# Substitutions in a nanobody modelled against a BrnT family toxin

Target, a bacterial BrnT family toxin: MIFEWDEEKNELNKSKHGISFEKATEVFDDPDRVEYFDELHSDEEDRWIVIGYAGDILFVVFTERESGNVTRLISARRATAYERREYYGNN

Starting nanobody (VHH): EVQLQASGGGLVQAGGSLRLSCAASGSIDKIYFMAWYRQSPGKERELVAKSGSTFNRYADSVKGRFTISNDAAKNTVDLQMNSLKPEDTAVYYCNAQARLRGPRGRTPESVWGQGTQVTVSS

Residues are numbered sequentially along each chain, not by an antibody scheme. The site combined strand residues of the target, including the aromatic Tyr36, Phe37 and Trp48, with acidic loops. Nanobody CDR1 covered the aromatic patch, CDR2 made polar contacts with target Glu39 and Asp46, and CDR3 paired with the target backbone at Glu35. All structures and outcomes came from computational prediction, and nothing was measured in a laboratory.

## Tyrosine 32 to phenylalanine, glycine 52 to alanine, proline 108 to arginine

In the starting nanobody, Tyr32 rested on target Tyr36, Phe37 and Trp48, Gly52 had no steady partner, and Pro108 lay against target Glu35 and Trp48. Together the substitutions strengthened the modelled interaction, and all three were carried forward.

Phe32 kept the aromatic contacts, Ala52 reached target Glu39, and binder Thr54 gained a hydrogen bond to that glutamate. Arg108 stayed against target Trp48 while adding a backbone hydrogen bond to Glu35 and a salt bridge with Glu64. Arginine's long, charged side chain plausibly suited this aromatic and acidic surface, although its contribution was not isolated.

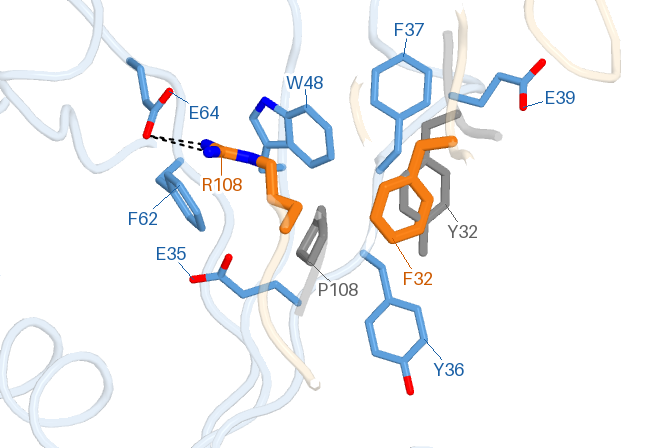
Tyrosine 32 to phenylalanine and proline 108 to arginine (old side chains grey, new orange), with target residues including Phe37, Trp48 and Glu64 in blue. These views use one predicted model apiece and draw its polar contacts as dashes; the text goes by what most predictions agree on, which may be fewer bonds.

## Phenylalanine 32 to tyrosine, phenylalanine 33 to tyrosine, arginine 57 to isoleucine

Binder Phe32 sat on the aromatic patch, Phe33 touched target Phe37, Asp46 and Trp48, and Arg57 only grazed target Ser42 and Asp43. The modelled interaction became far weaker than in the best design so far. The variant could not be placed reliably, so its contacts could not show whether the added hydroxyls or the lost charge mattered.

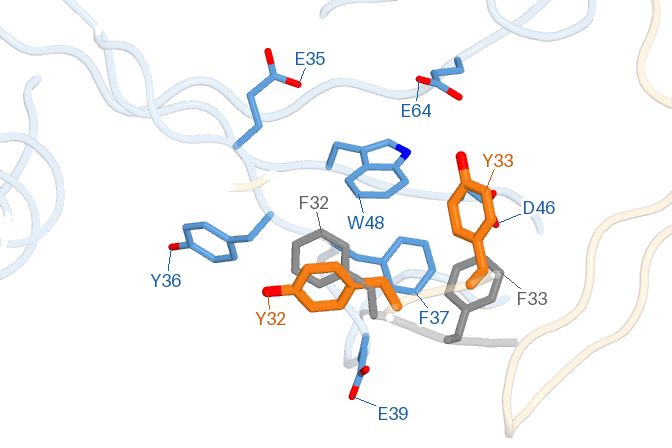
Phenylalanines 32 and 33 to tyrosine, near target Tyr36, Phe37, Asp46 and Trp48.

## Alanine 52 to valine, arginine 108 to phenylalanine

Binder Ala52 lay against target Glu39, while Arg108 engaged target Glu35, Trp48 and Glu64. Replacing both greatly weakened the modelled interaction and left the binding geometry uncertain. Phenylalanine cannot form the salt bridge, and valine may have crowded CDR2, so either could have been responsible.

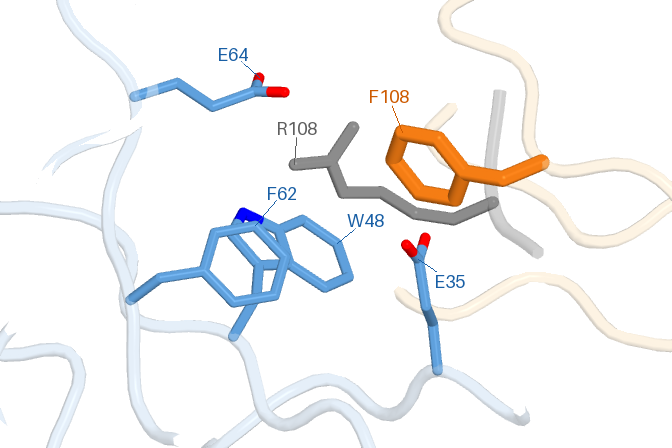
Arginine 108 to phenylalanine, overlaid on the earlier pose beside target Glu35, Trp48, Phe62 and Glu64.

## Phenylalanine 32 to leucine, arginine 104 to proline

This variant altered binder Phe32, on the aromatic patch, and Arg104, in marginal contact with target Pro31. Its modelled interaction was much weaker, and no dependable complex emerged. Loss of the flat ring and a proline constraint on CDR3 were both possible causes.

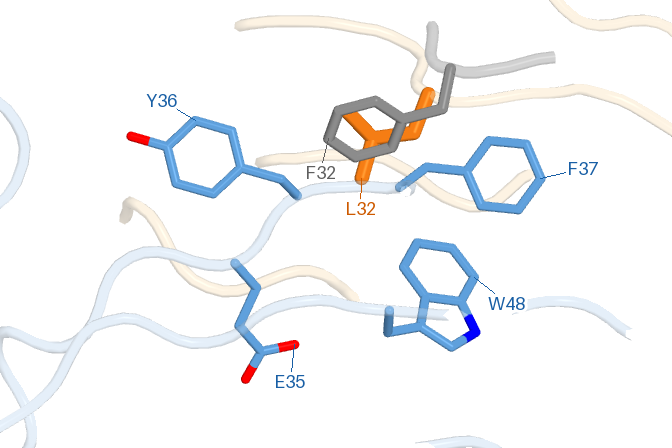
Phenylalanine 32 to leucine, with target Glu35, Tyr36, Phe37 and Trp48.

## Phenylalanine 33 to tryptophan

Binder Phe33 fitted against target Phe37, Asp46 and Trp48. With tryptophan there, the modelled interaction weakened sharply. New contacts could not be assigned, but the double ring may have been too large for the space.

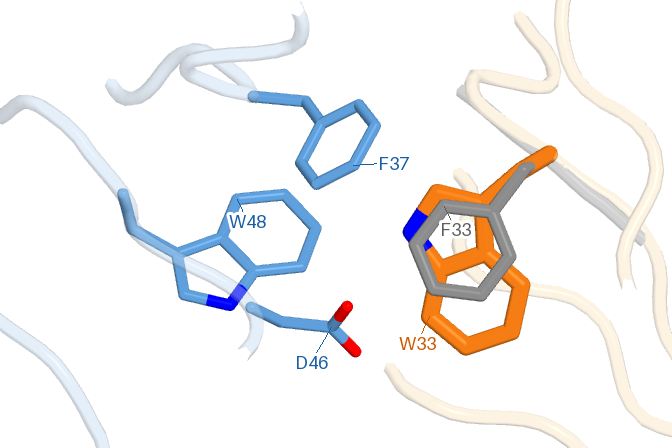
Phenylalanine 33 to tryptophan, overlaid on the earlier pose beside target Phe37, Asp46 and Trp48.

## Phenylalanine 55 to valine, arginine 108 to proline

Binder Phe55, which covered target Phe37 and Glu39, was shortened, and Arg108, the partner of target Glu64, reverted to proline. A weaker modelled interaction resulted, without a well-defined placement. Reduced aromatic packing, the missing salt bridge or both could have accounted for it.

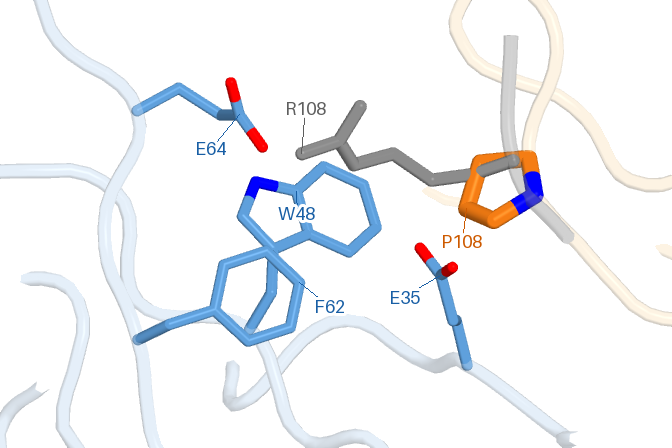
Arginine 108 to proline, with target Glu35, Trp48, Phe62 and Glu64.

## Threonine 54 to glycine

Binder Thr54 lay against target Glu39 and hydrogen-bonded to it through both backbone and side chain. Glycine made the modelled interaction far weaker, and the nanobody's position became uncertain. Removing the hydroxyl and loosening the loop probably undermined the hold on that carboxylate.

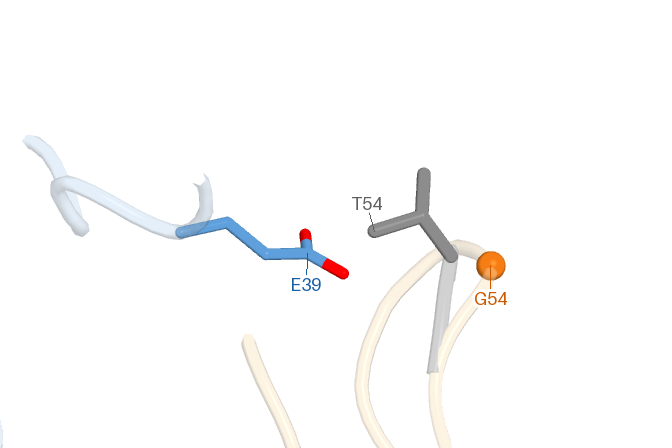
Threonine 54 to glycine, overlaid on the earlier pose beside target Glu39.

## Phenylalanine 33 to tyrosine, threonine 107 to asparagine

Binder Phe33 contacted target Phe37, Asp46 and Trp48, and Thr107 lay across target Arg33 and Glu35. The modelled interaction was essentially unchanged, and the variant was not kept. Tyr33 preserved the ring contacts and added a hydrogen bond to target Asp46, whereas Asn107 lost touch with target Glu35. A gain and a loss may have cancelled.

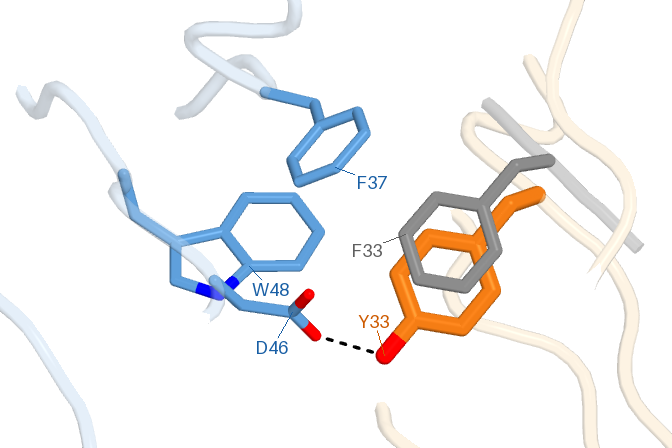
Phenylalanine 33 to tyrosine, with target Phe37, Asp46 and Trp48.

## Phenylalanine 32 to tyrosine, arginine 108 to tryptophan

Binder Phe32 and Arg108 both touched target Trp48, and the arginine also paired with target Glu64. These substitutions left the modelled interaction much weaker, with no trustworthy geometry. As with the earlier replacements of Arg108, loss of its charge was a plausible cause, but a second substitution again clouded the attribution.

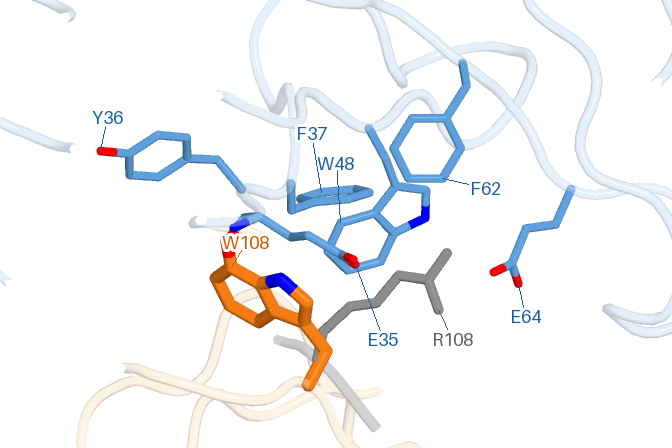
Arginine 108 to tryptophan, near target Glu35, Trp48, Phe62 and Glu64.

## Arginine 99 to phenylalanine

Binder Arg99 donated a hydrogen bond to the backbone of target Glu35. Phenylalanine weakened the modelled interaction severely, and no reliable contacts could be read. Its ring cannot supply that bond, which may have anchored CDR3 to the strand.

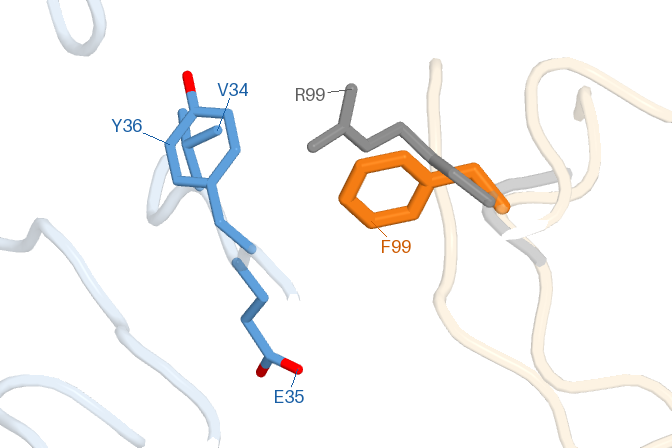
Arginine 99 to phenylalanine, with target Val34, Glu35 and Tyr36.

## Arginine 106 to glycine

Binder Arg106 hydrogen-bonded to the backbones of target Asp32 and Tyr87, touched Val34, and paired main chain to main chain with Glu35. Removing its side chain left the modelled interaction about the same, and arginine was retained. Gly106 kept only the main-chain bond, suggesting that the side-chain contacts had added little.

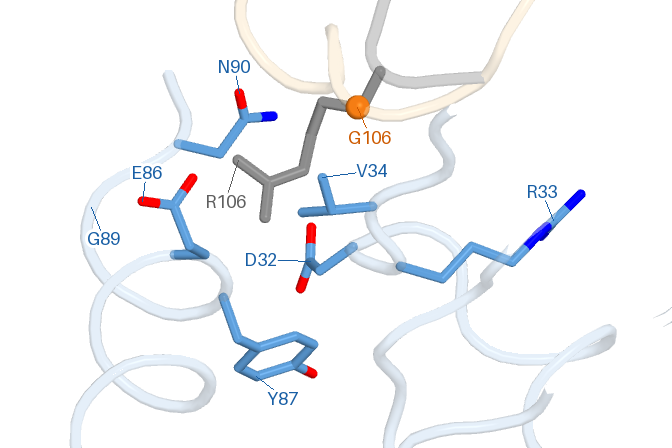
Arginine 106 to glycine, near target Asp32, Arg33, Val34 and Tyr87.

## Serine 53 to threonine, threonine 54 to serine

Both binder residues held target Glu39 through backbone and side-chain hydrogen bonds. The modelled interaction held steady after the swap, which was not adopted. Thr53 kept only its backbone bond, while Ser54 kept both bonds but lost its packing. Set beside the glycine variant, this suggested that a small hydroxyl-bearing residue sufficed at position 54.

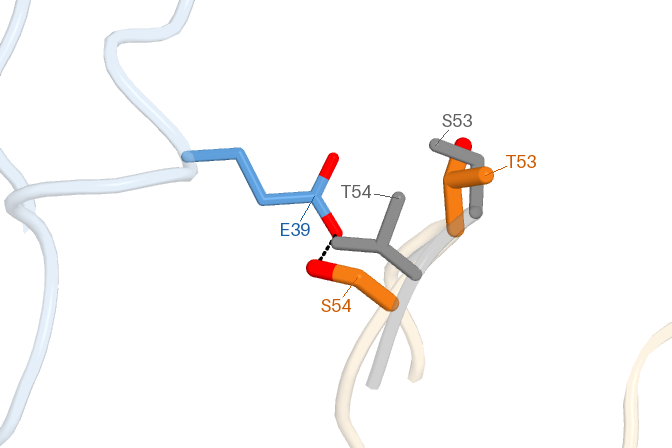
Serine 53 to threonine and threonine 54 to serine, with target Glu39.

## Leucine 100 to valine

Binder Leu100, in CDR3, made no consistent contact with the target. Valine made the modelled interaction far stronger, and this variant became the best design so far.

Val100 had no steady partner either, but its neighbours' contacts changed. Binder Arg99 now touched target Val34, and the backbones of binder Arg104 and Gly105 bonded to target Arg33 and Pro31, respectively. Binder Arg106 lost its bonds to target Asp32 and Tyr87. The shorter, β-branched residue probably acted indirectly, favouring a loop shape that followed the target more closely.

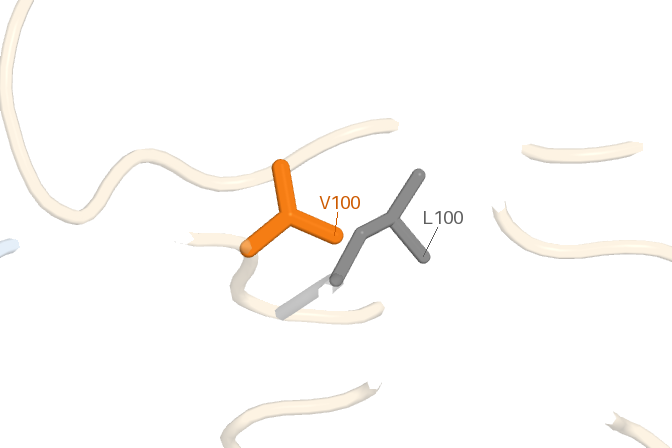
Leucine 100 to valine, with no target residue near enough to be drawn.

## Phenylalanine 33 to tyrosine, alanine 98 to valine, arginine 104 to glutamate

Binder Phe33 touched target Phe37, Asp46 and Trp48, Ala98 had no steady contact, and the Arg104 backbone bonded to target Arg33. In combination, the substitutions weakened the modelled interaction.

Tyr33 exchanged packing against target Asp46 for a hydrogen bond, and binder Glu104 and Arg57 gained salt bridges with target Arg33 and Asp46, respectively. These apparently favourable contacts did not explain the result. Val98 made no steady contact but might have disturbed CDR3, since binder Arg99 shifted its packing from target Val34 to Tyr36.

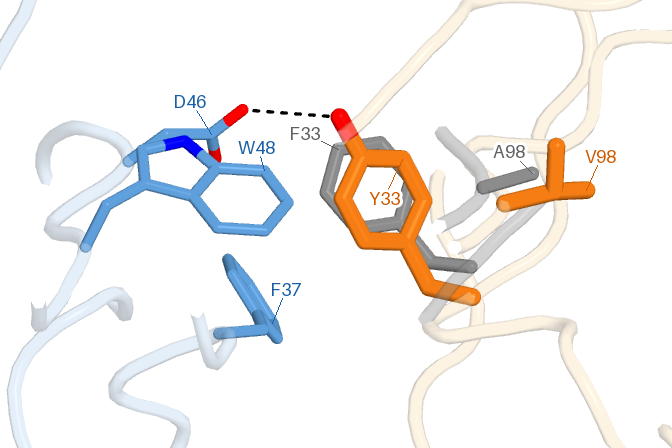
Phenylalanine 33 to tyrosine and alanine 98 to valine, with target Phe37, Asp46 and Trp48.

## Phenylalanine 33 to tyrosine, threonine 107 to valine

Binder Phe33, against target Phe37, Asp46 and Trp48, was replaced along with Thr107, which spanned target Arg33 and Glu35. The modelled interaction grew stronger, and both substitutions were carried forward.

Tyr33 kept the packing and added a hydrogen bond to target Asp46. Unlike asparagine, Val107 preserved both of threonine's contacts, perhaps because its similar shape suited the aliphatic parts of those target side chains. Neither substitution was tested alone, so the gain belonged to the pair.

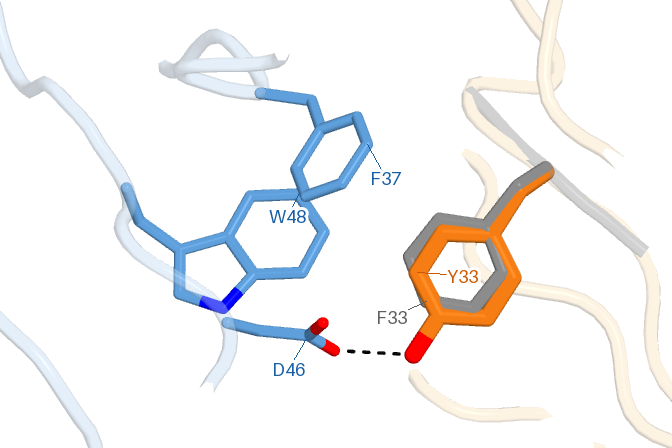
Phenylalanine 33 to tyrosine, beside target Phe37, Asp46 and Trp48.

## Valine 107 to proline

Binder Val107 rested on target Arg33 and Glu35. Proline gave a much weaker modelled interaction. It touched only Arg33, while binder Arg99 lost target Val34 and binder Arg104 lost its backbone bond. New salt bridges from binder Arg57 and Arg108 did not compensate, probably because proline distorted the stretch of CDR3 running along the target.

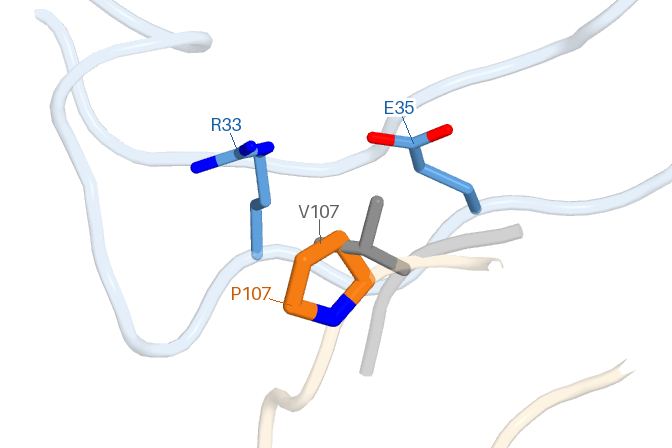
Valine 107 to proline, with target Arg33 and Glu35.

## Arginine 99 to leucine

Binder Arg99 lay against target Val34 and bonded to the Glu35 backbone. With leucine, the modelled interaction became far weaker. Leu99 scarcely reached target Glu35, the nanobody shifted, and binder Arg104 and Gly105 lost their backbone bonds. Like the phenylalanine variant, this suggested that hydrophobic bulk could not replace arginine's reach and hydrogen bond.

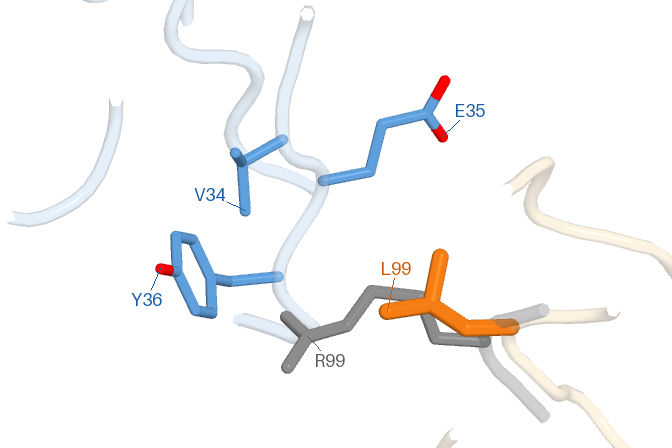
Arginine 99 to leucine, with target Val34, Glu35 and Tyr36.

## The final design and the target's preferences

The best design overall carried Phe32, Tyr33, Ala52, Val100, Val107 and Arg108. Its interface was confidently predicted, and its modelled interaction was far stronger than that of the starting nanobody.

Final sequence: EVQLQASGGGLVQAGGSLRLSCAASGSIDKIFYMAWYRQSPGKERELVAKSASTFNRYADSVKGRFTISNDAAKNTVDLQMNSLKPEDTAVYYCNAQARVRGPRGRVRESVWGQGTQVTVSS

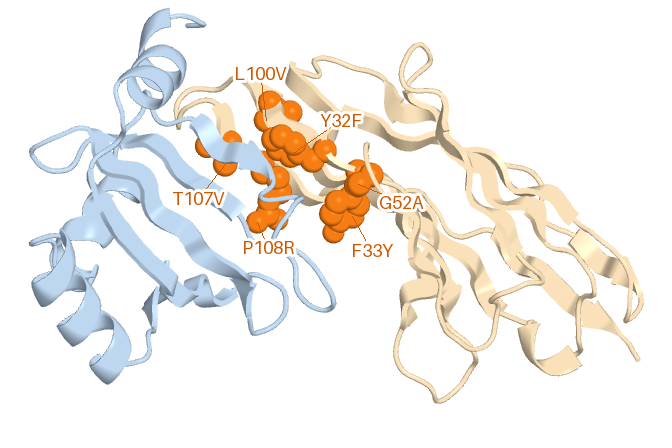
The final complex, with the target pale blue, the binder pale orange and side chains that differ from the start as orange spheres.

The predictions favoured a binder that covered target Tyr36, Phe37 and Trp48 with single aromatic rings at positions 32, 33 and 55, with Tyr33 also bonding to target Asp46. Around target Glu39 they favoured small residues at binder positions 52 to 54, including threonine or serine at 54. In CDR3, the preferred design had Arg99 reaching the target Glu35 backbone, Arg108 spanning target Trp48 and Glu64, and valines at 100 and 107, which apparently supported the loop's shape and packing. Position 106 seemed to need mainly its backbone.

The substitutions to avoid, each unfavourable alone in the predictions, were tryptophan at binder position 33, glycine at 54, phenylalanine or leucine at 99, and proline at 107. Replacing Phe32, Phe55 or Arg108 was also disfavoured, though only tested alongside other changes. Extra salt bridges did not ensure a stronger modelled interaction, and keeping CDR3 fitted along the target backbone appeared to matter more.